Q: What is the target?

A: It is UPF0102 protein SE15_06040 from Anaerolineae, or possibly one domain of it. The binder is a nanobody of 117 residues.

Q: Here is the target sequence: MKNYNHSLGSWGERLAAAYLAERGFEILERNFYTPYGELDLVIRRANEMVFVEVKTRSSEMFGWPELALTPKKRAHLLNAALYYLEQHPEFEGDWRIDVIAIRRVIGKKSPELLWIENVLA

And here is the starting nanobody: QVQLVESGGGLVQPGGSLRLSCAASRSISDFIYIGWYRQAPGKERESVASHKFLASANYADSVKGRFTISRDNAKNTVYLQMNSLKPEDTAVYYCTTVSRETRRMSWGQGTQVTVSS

Modelled complex:
Amino acid sequence: MKNYNHSLGSWGERLAAAYLAERGFEILERNFYTPYGELDLVIRRANEMVFVEVKTRSSEMFGWPELALTPKKRAHLLNAALYYLEQHPEFEGDWRIDVIAIRRVIGKKSPELLWIENVLA
Amino acid sequence: QVQLVESGGGLVQPGGSLRLSCAASRSISDFIYIGWYRQAPGKERESVASHKFLASANYADSVKGRFTISRDNAKNTVYLQMNSLKPEDTAVYYCTTVSRETRRMSWGQGTQVTVSS
Repeated sequence: MKNYNHSLGSWGERLAAAYLAERGFEILERNFYTPYGELDLVIRRANEMVFVEVKTRSSEMFGWPELALTPKKRAHLLNAALYYLEQHPEFEGDWRIDVIAIRRVIGKKSPELLWIENVLA
Repeated sequence: QVQLVESGGGLVQPGGSLRLSCAASRSISDFIYIGWYRQAPGKERESVASHKFLASANYADSVKGRFTISRDNAKNTVYLQMNSLKPEDTAVYYCTTVSRETRRMSWGQGTQVTVSS
């Protein structure tokens, strides 16, 4: 079960990026490393910048991936986003952190996707 | 809105020191980010020093060991102590904050620091 999860995460991130691009977001970064952790996706549409955490689960794991973020993960994502914004001071718009949860369902060709906006509100 | 007013800039000789102050219009105790940036002529604005949420202070490599960010919550003021100043430190310095409430970077108007013989 655990030995093939690394390729599942990469697939989920590509799917999320395509989903967001189809909805008019420009993908600015993928797997952006910061001293506070990795930002899975950084996207932008007009004056709106979004930092997206992507969570994936295969159908061999029941249910959705854990959607709640621990206090430690919330702090790390916040600081990673702030690190990115520090390097882009020309950006003066709104920003937020979203979660996209993706699960592959056995017997179905299409995965299921749940987009949760502004999870640190 | 948070209003930020920088002060303490000026003309100083190489090797000198300045202390910049940034007065905030409200309590800074709930800020999740406090930072100092600078912009030299013809260059992009860059982060110089910052305190992020529940993290230690960070500094640009070019100023590490010479600059110190600090804060006085009772006075609603953020500081940047600048020691051993060099001509390449010449820039307009900006204070910035992010509050938990607004999650927007708030910026001051800037204060000029000039290091020259």

Where do they meet?

A: The site takes in a helical stretch of the target from A75 to E86, strand residues D94 and W95, and loop residues including Y36 and P89. Numbering is sequential along each chain, with no antibody scheme. All structures and binding effects here are computed, and none is measured.

Q: The first mutant changes F to T at position 53, in the binder's CDR2. The phenylalanine rests against target A75 and L78, and its backbone hydrogen-bonds to N79. How does this change binding?

A: Predicted binding stays about the same, so the starting design remains the parent, meaning the best design so far. Threonine keeps L78 and the backbone bond but loses A75, which suggests the ring is dispensable.

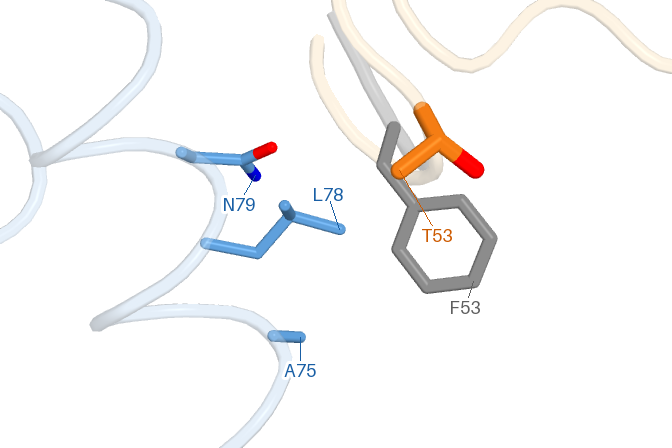
F to T at position 53, with the old side chain gray, the new one orange, and target A75, L78 and N79 blue. These views use one predicted model apiece and draw its polar contacts as dashes; a bond that most other predictions lack is treated as absent in the text.

Q: Next come K to I at position 52 and F to Y at position 53. The lysine contacts target Y36, N79, L82 and Y83 and forms a salt bridge with E86. How does this mutant rank?

A: Far below the parent in predicted binding, with no reliable placement on the target. Losing the salt bridge is a plausible cause, though the pair does not isolate it.

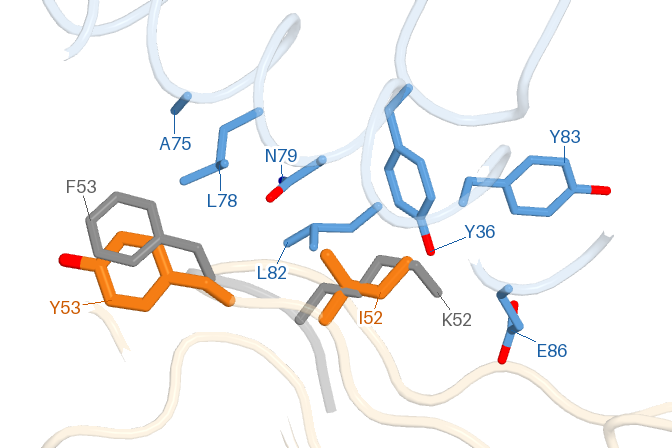
K to I at position 52 and F to Y at position 53, near target L78, N79 and E86.

Q: In CDR3, take R to M at position 103 and R to V at position 104. The first arginine contacts target W95 and L120, while the second bonds to E92's backbone and pairs with D94. Is this a better binder?

A: No, it is predicted to be worse, and its pose is uncertain. Removing two positive charges near an acidic part of the target may be responsible.

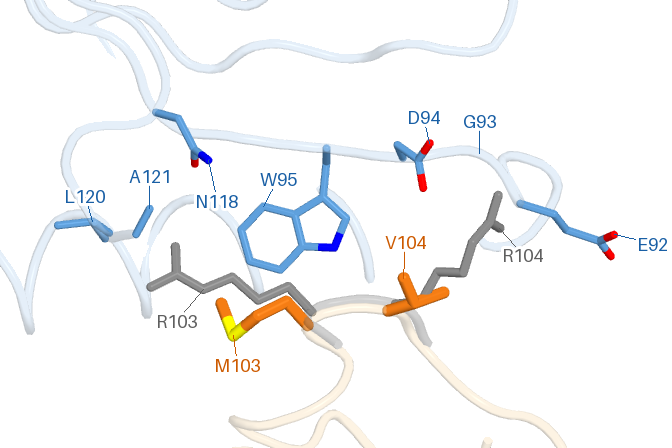
R to M at position 103 and R to V at position 104, overlaid on the parent's pose beside target E92, D94 and W95.

Q: Back at the CDR2 pair facing the target helix, true or false: K to S at position 52 with F to W at position 53 changes binding very little.

A: False; predicted binding deteriorates sharply, and no dependable pose emerges. Serine lacks lysine's reach and charge, although the bulky tryptophan could also contribute.

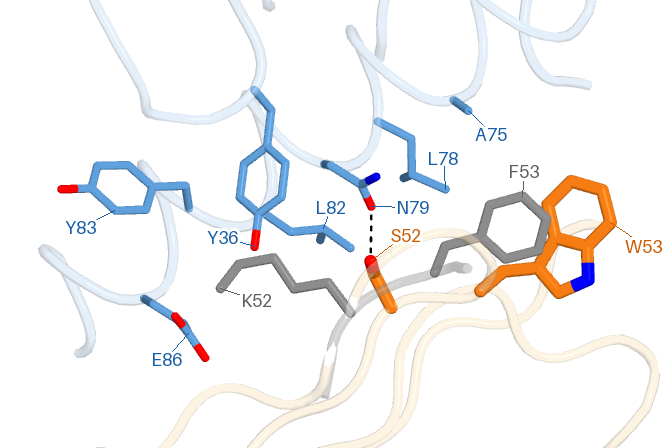
K to S at position 52 and F to W at position 53, with target A75, L78 and E86.

Q: Binder Y33, in CDR1, touches target L82 and hydrogen-bonds to E86, while V98, in CDR3, grazes target L82 and W95. Is binding better with Y to L at position 33 and V to P at position 98?

A: No, it is predicted to be far worse, with no trustworthy pose. Leucine cannot supply the hydroxyl for E86, and proline may distort the base of CDR3. Either could explain the loss.

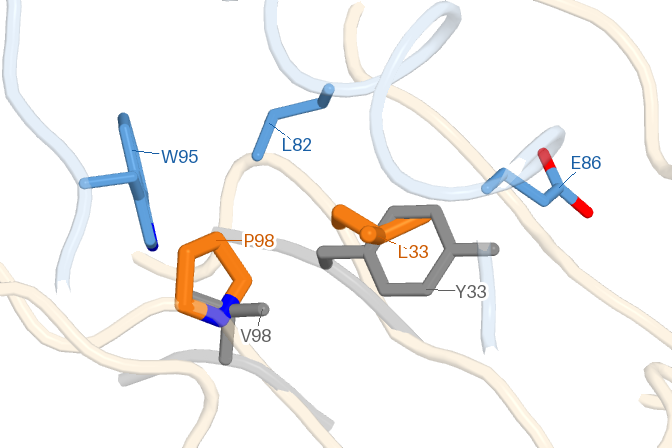
Y to L at position 33 and V to P at position 98, with target L82, E86 and W95.

Q: What happens with F to Y at position 53 and A to V at position 55? The ring lies against target A75 and L78, and the CDR2 alanine only brushes Y36 and N79.

A: The pair boosts predicted binding, and this mutant becomes the parent. Both positions keep essentially the same contacts, which leaves the gain unexplained and neither mutation with sole credit.

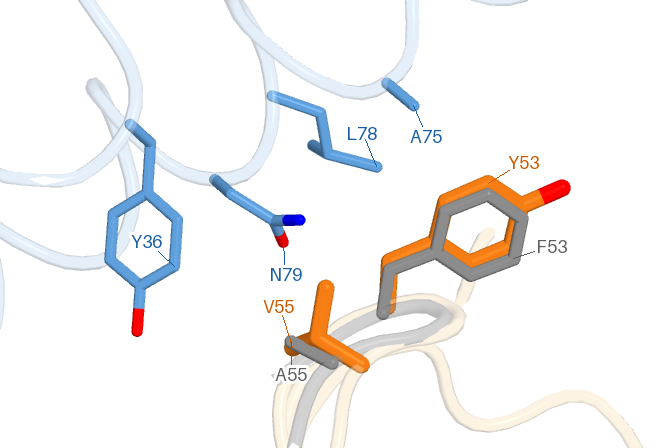
F to Y at position 53 and A to V at position 55, with target Y36, A75, L78 and N79.

Q: Where does S to D at position 99 with R to G at position 103 rank? In CDR3, the serine has no lasting target contact, while the arginine lies on target W95 and bonds to W95 and N118.

A: Far below the new parent, by prediction, and its placement is unresolved. Glycine may loosen the loop and give up packing, or the added negative charge may be unwelcome.

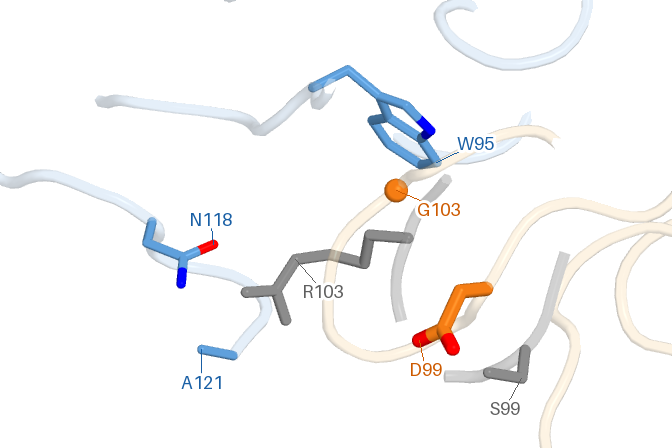
S to D at position 99 and R to G at position 103, overlaid on the parent's pose near target W95 and N118.

Q: Consider K to H at position 52 alone, replacing the lysine that pairs with target E86. Is this the better binder?

A: No, it is predicted to be far worse, and cannot be placed with confidence. This isolates position 52. Histidine is shorter and mostly neutral, so, like isoleucine and serine, it probably cannot replace the salt bridge.

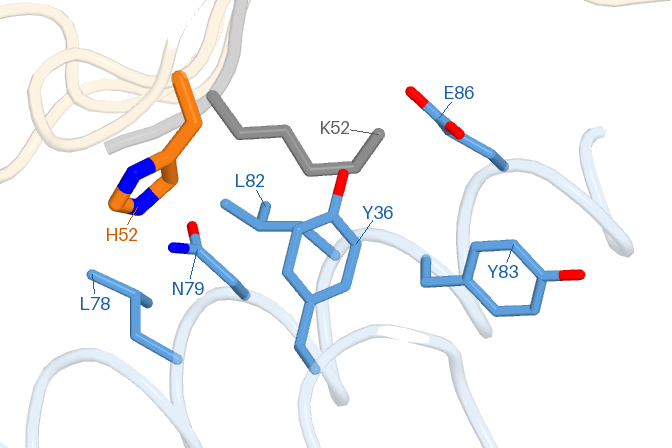
K to H at position 52, overlaid on the parent's pose among target Y36, L82, Y83 and E86.

Q: Binder I32, in CDR1, touches target L78, and binder R104 contacts target E92, G93 and D94. True or false: I to P at position 32 with R to F at position 104 makes little difference.

A: False; modelled binding deteriorates. Proline still meets L78, and phenylalanine lies against G93 and D94, but the D94 salt bridge and E92 hydrogen bond disappear. Binder Y53 also loses target L78, and binder W107 loses target P89. The missing charge may matter, though proline could share the blame.

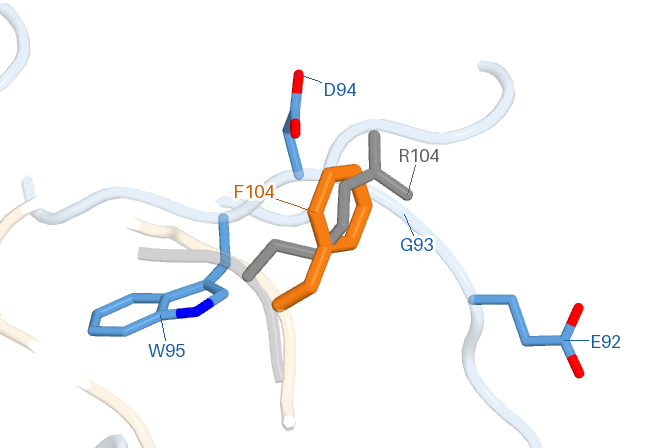
R to F at position 104, beside target E92, G93 and D94.

Q: Does binding improve with K to H at position 52 and R to I at position 103, replacing partners of target E86 and W95, respectively?

A: No, the prediction is far worse, without a credible pose. The histidine causes a large loss alone, so this says little about isoleucine.

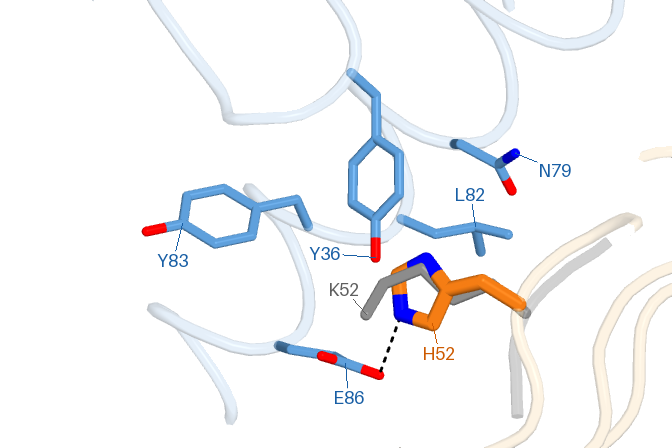
K to H at position 52, with target Y36, N79, L82, Y83 and E86.

Q: Binder M105, in CDR3, sits against target L85. What does M to R at position 105 do?

A: It greatly boosts predicted binding and is carried forward. Arginine hydrogen-bonds to the backbone of L85, near the helix's end, where exposed carbonyls probably welcome a positive donor. Elsewhere, binder I32 gains target L82 and W95, and binder S47 bonds to target E86, while binder R104 loses target E92 and G93. Some of the benefit may come from this wider settling.

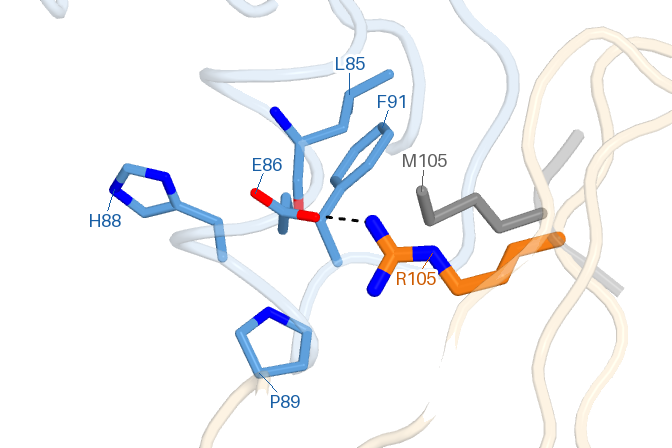
M to R at position 105, with target L85, E86 and P89.

Q: Now take V to I at position 98 and R to K at position 104. The valine skims target W95, and the arginine pairs with D94. How does the mutant rank?

A: Above the parent in predicted binding, so both mutations are kept. Lysine preserves the salt bridge, isoleucine lightly touches target L82 and W95, and binder R103 loses its bond to target N118. These contacts do not clearly explain the gain or show which mutation supplies it.

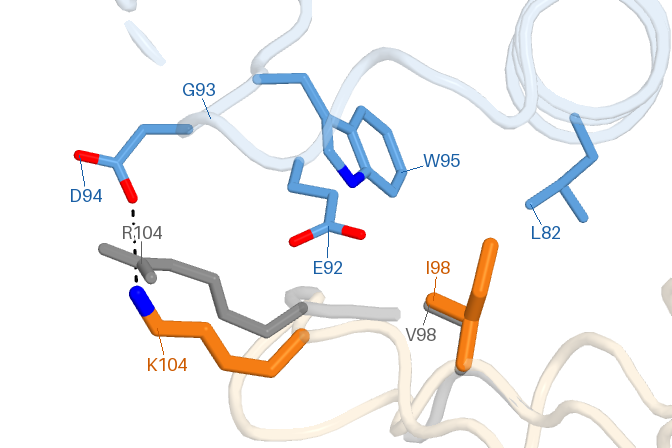
V to I at position 98 and R to K at position 104, with target L82, D94 and W95.

Q: In this parent, binder V55 nestles against target Y36 and N79. Does V to T at position 55 make a better binder?

A: No, it is predicted to be comparable, and valine stays. Threonine retains Y36 but loses N79; its similar branched shape may be enough.

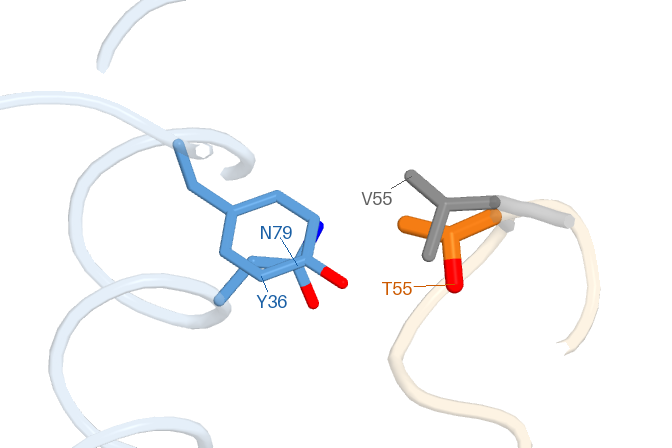
V to T at position 55, beside target Y36 and N79.

Q: Binder R103 lies against target W95, bonds to it through its own backbone, and makes a further hydrogen bond to W95's backbone. True or false: R to P at position 103 changes little.

A: False; computed binding weakens. Proline keeps a backbone bond and some packing with W95 but loses the further bond. Its small, rigid ring may cover this surface less well.

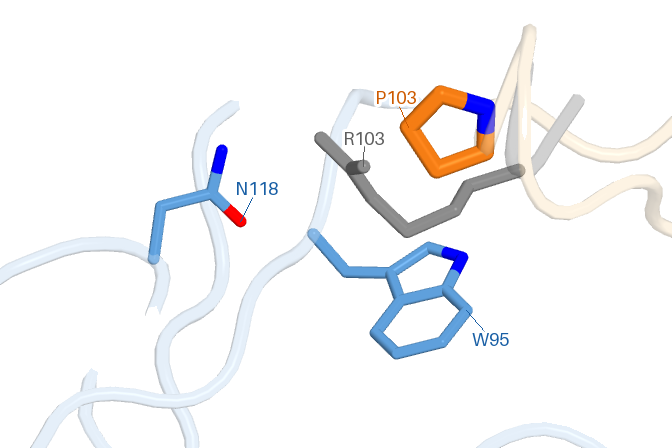
R to P at position 103, with target W95 and N118.

Q: At that same contact with target W95, is binding better with R to F at position 103?

A: No, it is predicted to be about the same, so arginine stays. Phenylalanine keeps the backbone bond and W95 packing and also reaches target L120. Added nonpolar contact may offset the lost hydrogen bond, so charge seems optional here.

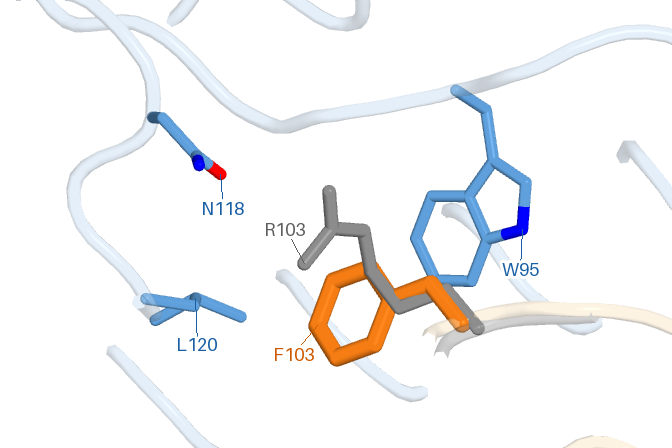
R to F at position 103, with target W95, N118 and L120.

Q: Binder Y53 covers target A75 and L78, with a backbone bond to N79. What is the effect of Y to H at position 53?

A: It leaves predicted binding much as it is, and the parent stands. Like threonine earlier, histidine loses A75 while holding L78 and the backbone bond, suggesting that the A75 contact adds little.

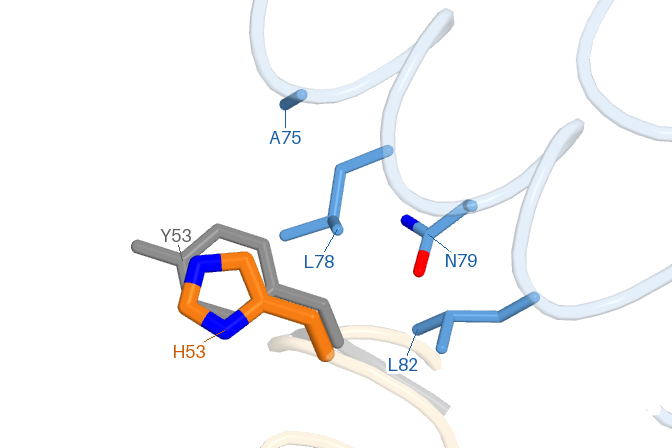
Y to H at position 53, with target A75, L78 and N79.

Q: How does R to A at position 103 rank, shortening the side chain that lies on target W95?

A: Below the parent in predicted binding. Alanine keeps the backbone bond and some W95 contact, but loses the further bond without gaining phenylalanine's reach, a likely cause. Binder R100 also comes near target R74, where like charges may repel.

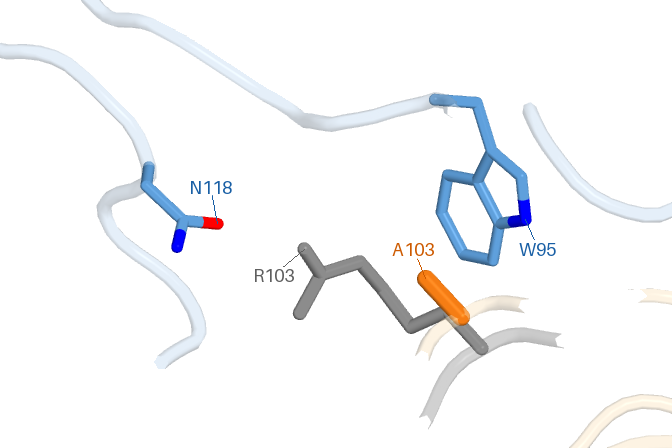
R to A at position 103, with target W95 and N118.

Q: Is binding better with V to H at position 55 and R to Y at position 103? The valine meets target Y36 and N79, and the arginine meets W95.

A: No, it is predicted to be far worse. Histidine keeps both neighbours, tyrosine keeps W95 packing and the backbone bond but not the further bond, and binder N58 gains a hydrogen bond to target Y36. The contacts do not account for so large a drop, and neither mutation is isolated.

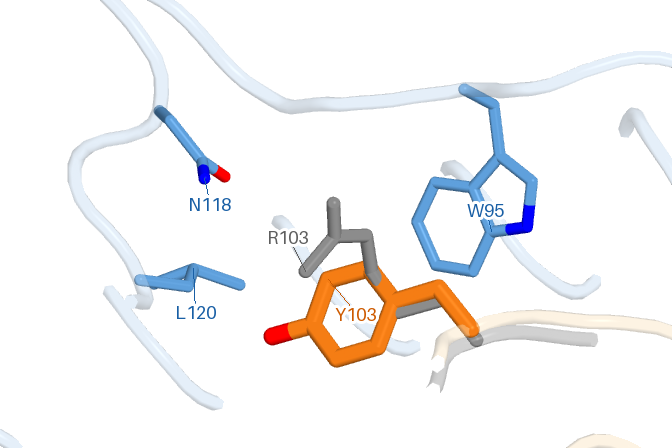
R to Y at position 103, with target W95, N118 and L120.

Q: Which design comes out best overall?

A: The one carrying F to Y at position 53, A to V at position 55, V to I at position 98, R to K at position 104 and M to R at position 105. It is predicted to bind far better than the start, with a confidently modelled interface.

Its sequence is: QVQLVESGGGLVQPGGSLRLSCAASRSISDFIYIGWYRQAPGKERESVASHKYLVSANYADSVKGRFTISRDNAKNTVYLQMNSLKPEDTAVYYCTTISRETRKRSWGQGTQVTVSS

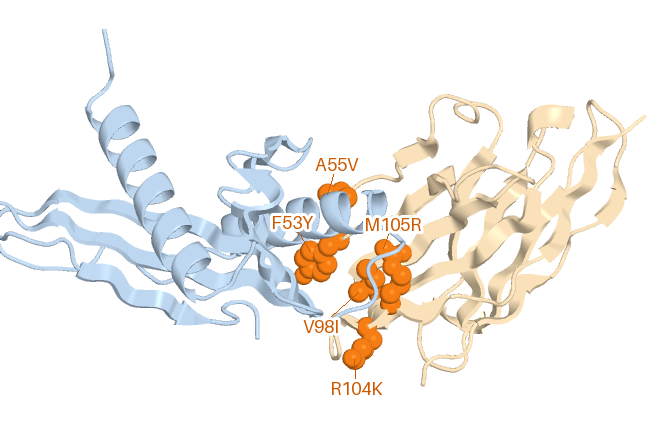
The whole final complex, with the target pale blue, the binder pale orange and the side chains that differ from the start as orange spheres.

Q: What does this target want from a binder?

A: The predictions favor a polar network around target E86, with a salt bridge from binder K52 and hydrogen bonds from Y33, Y37 and S50. Around it, binder I32 covers target L78, L82 and W95, and binder W107 meets target P89. The clearest single gain is arginine at binder position 105, bonding to the backbone of target L85.

They also favor a positive side chain at binder position 104 for target D94, and arginine or phenylalanine at 103 against target W95. Position 53 tolerates several side chains that keep target L78 and the backbone bond to N79, while 55 suits a small branched one. They argue against replacing K52 or shrinking 103 to alanine or proline. Removing Y33, putting proline at 98 and making 104 neutral also look risky, though that evidence comes only from paired mutations.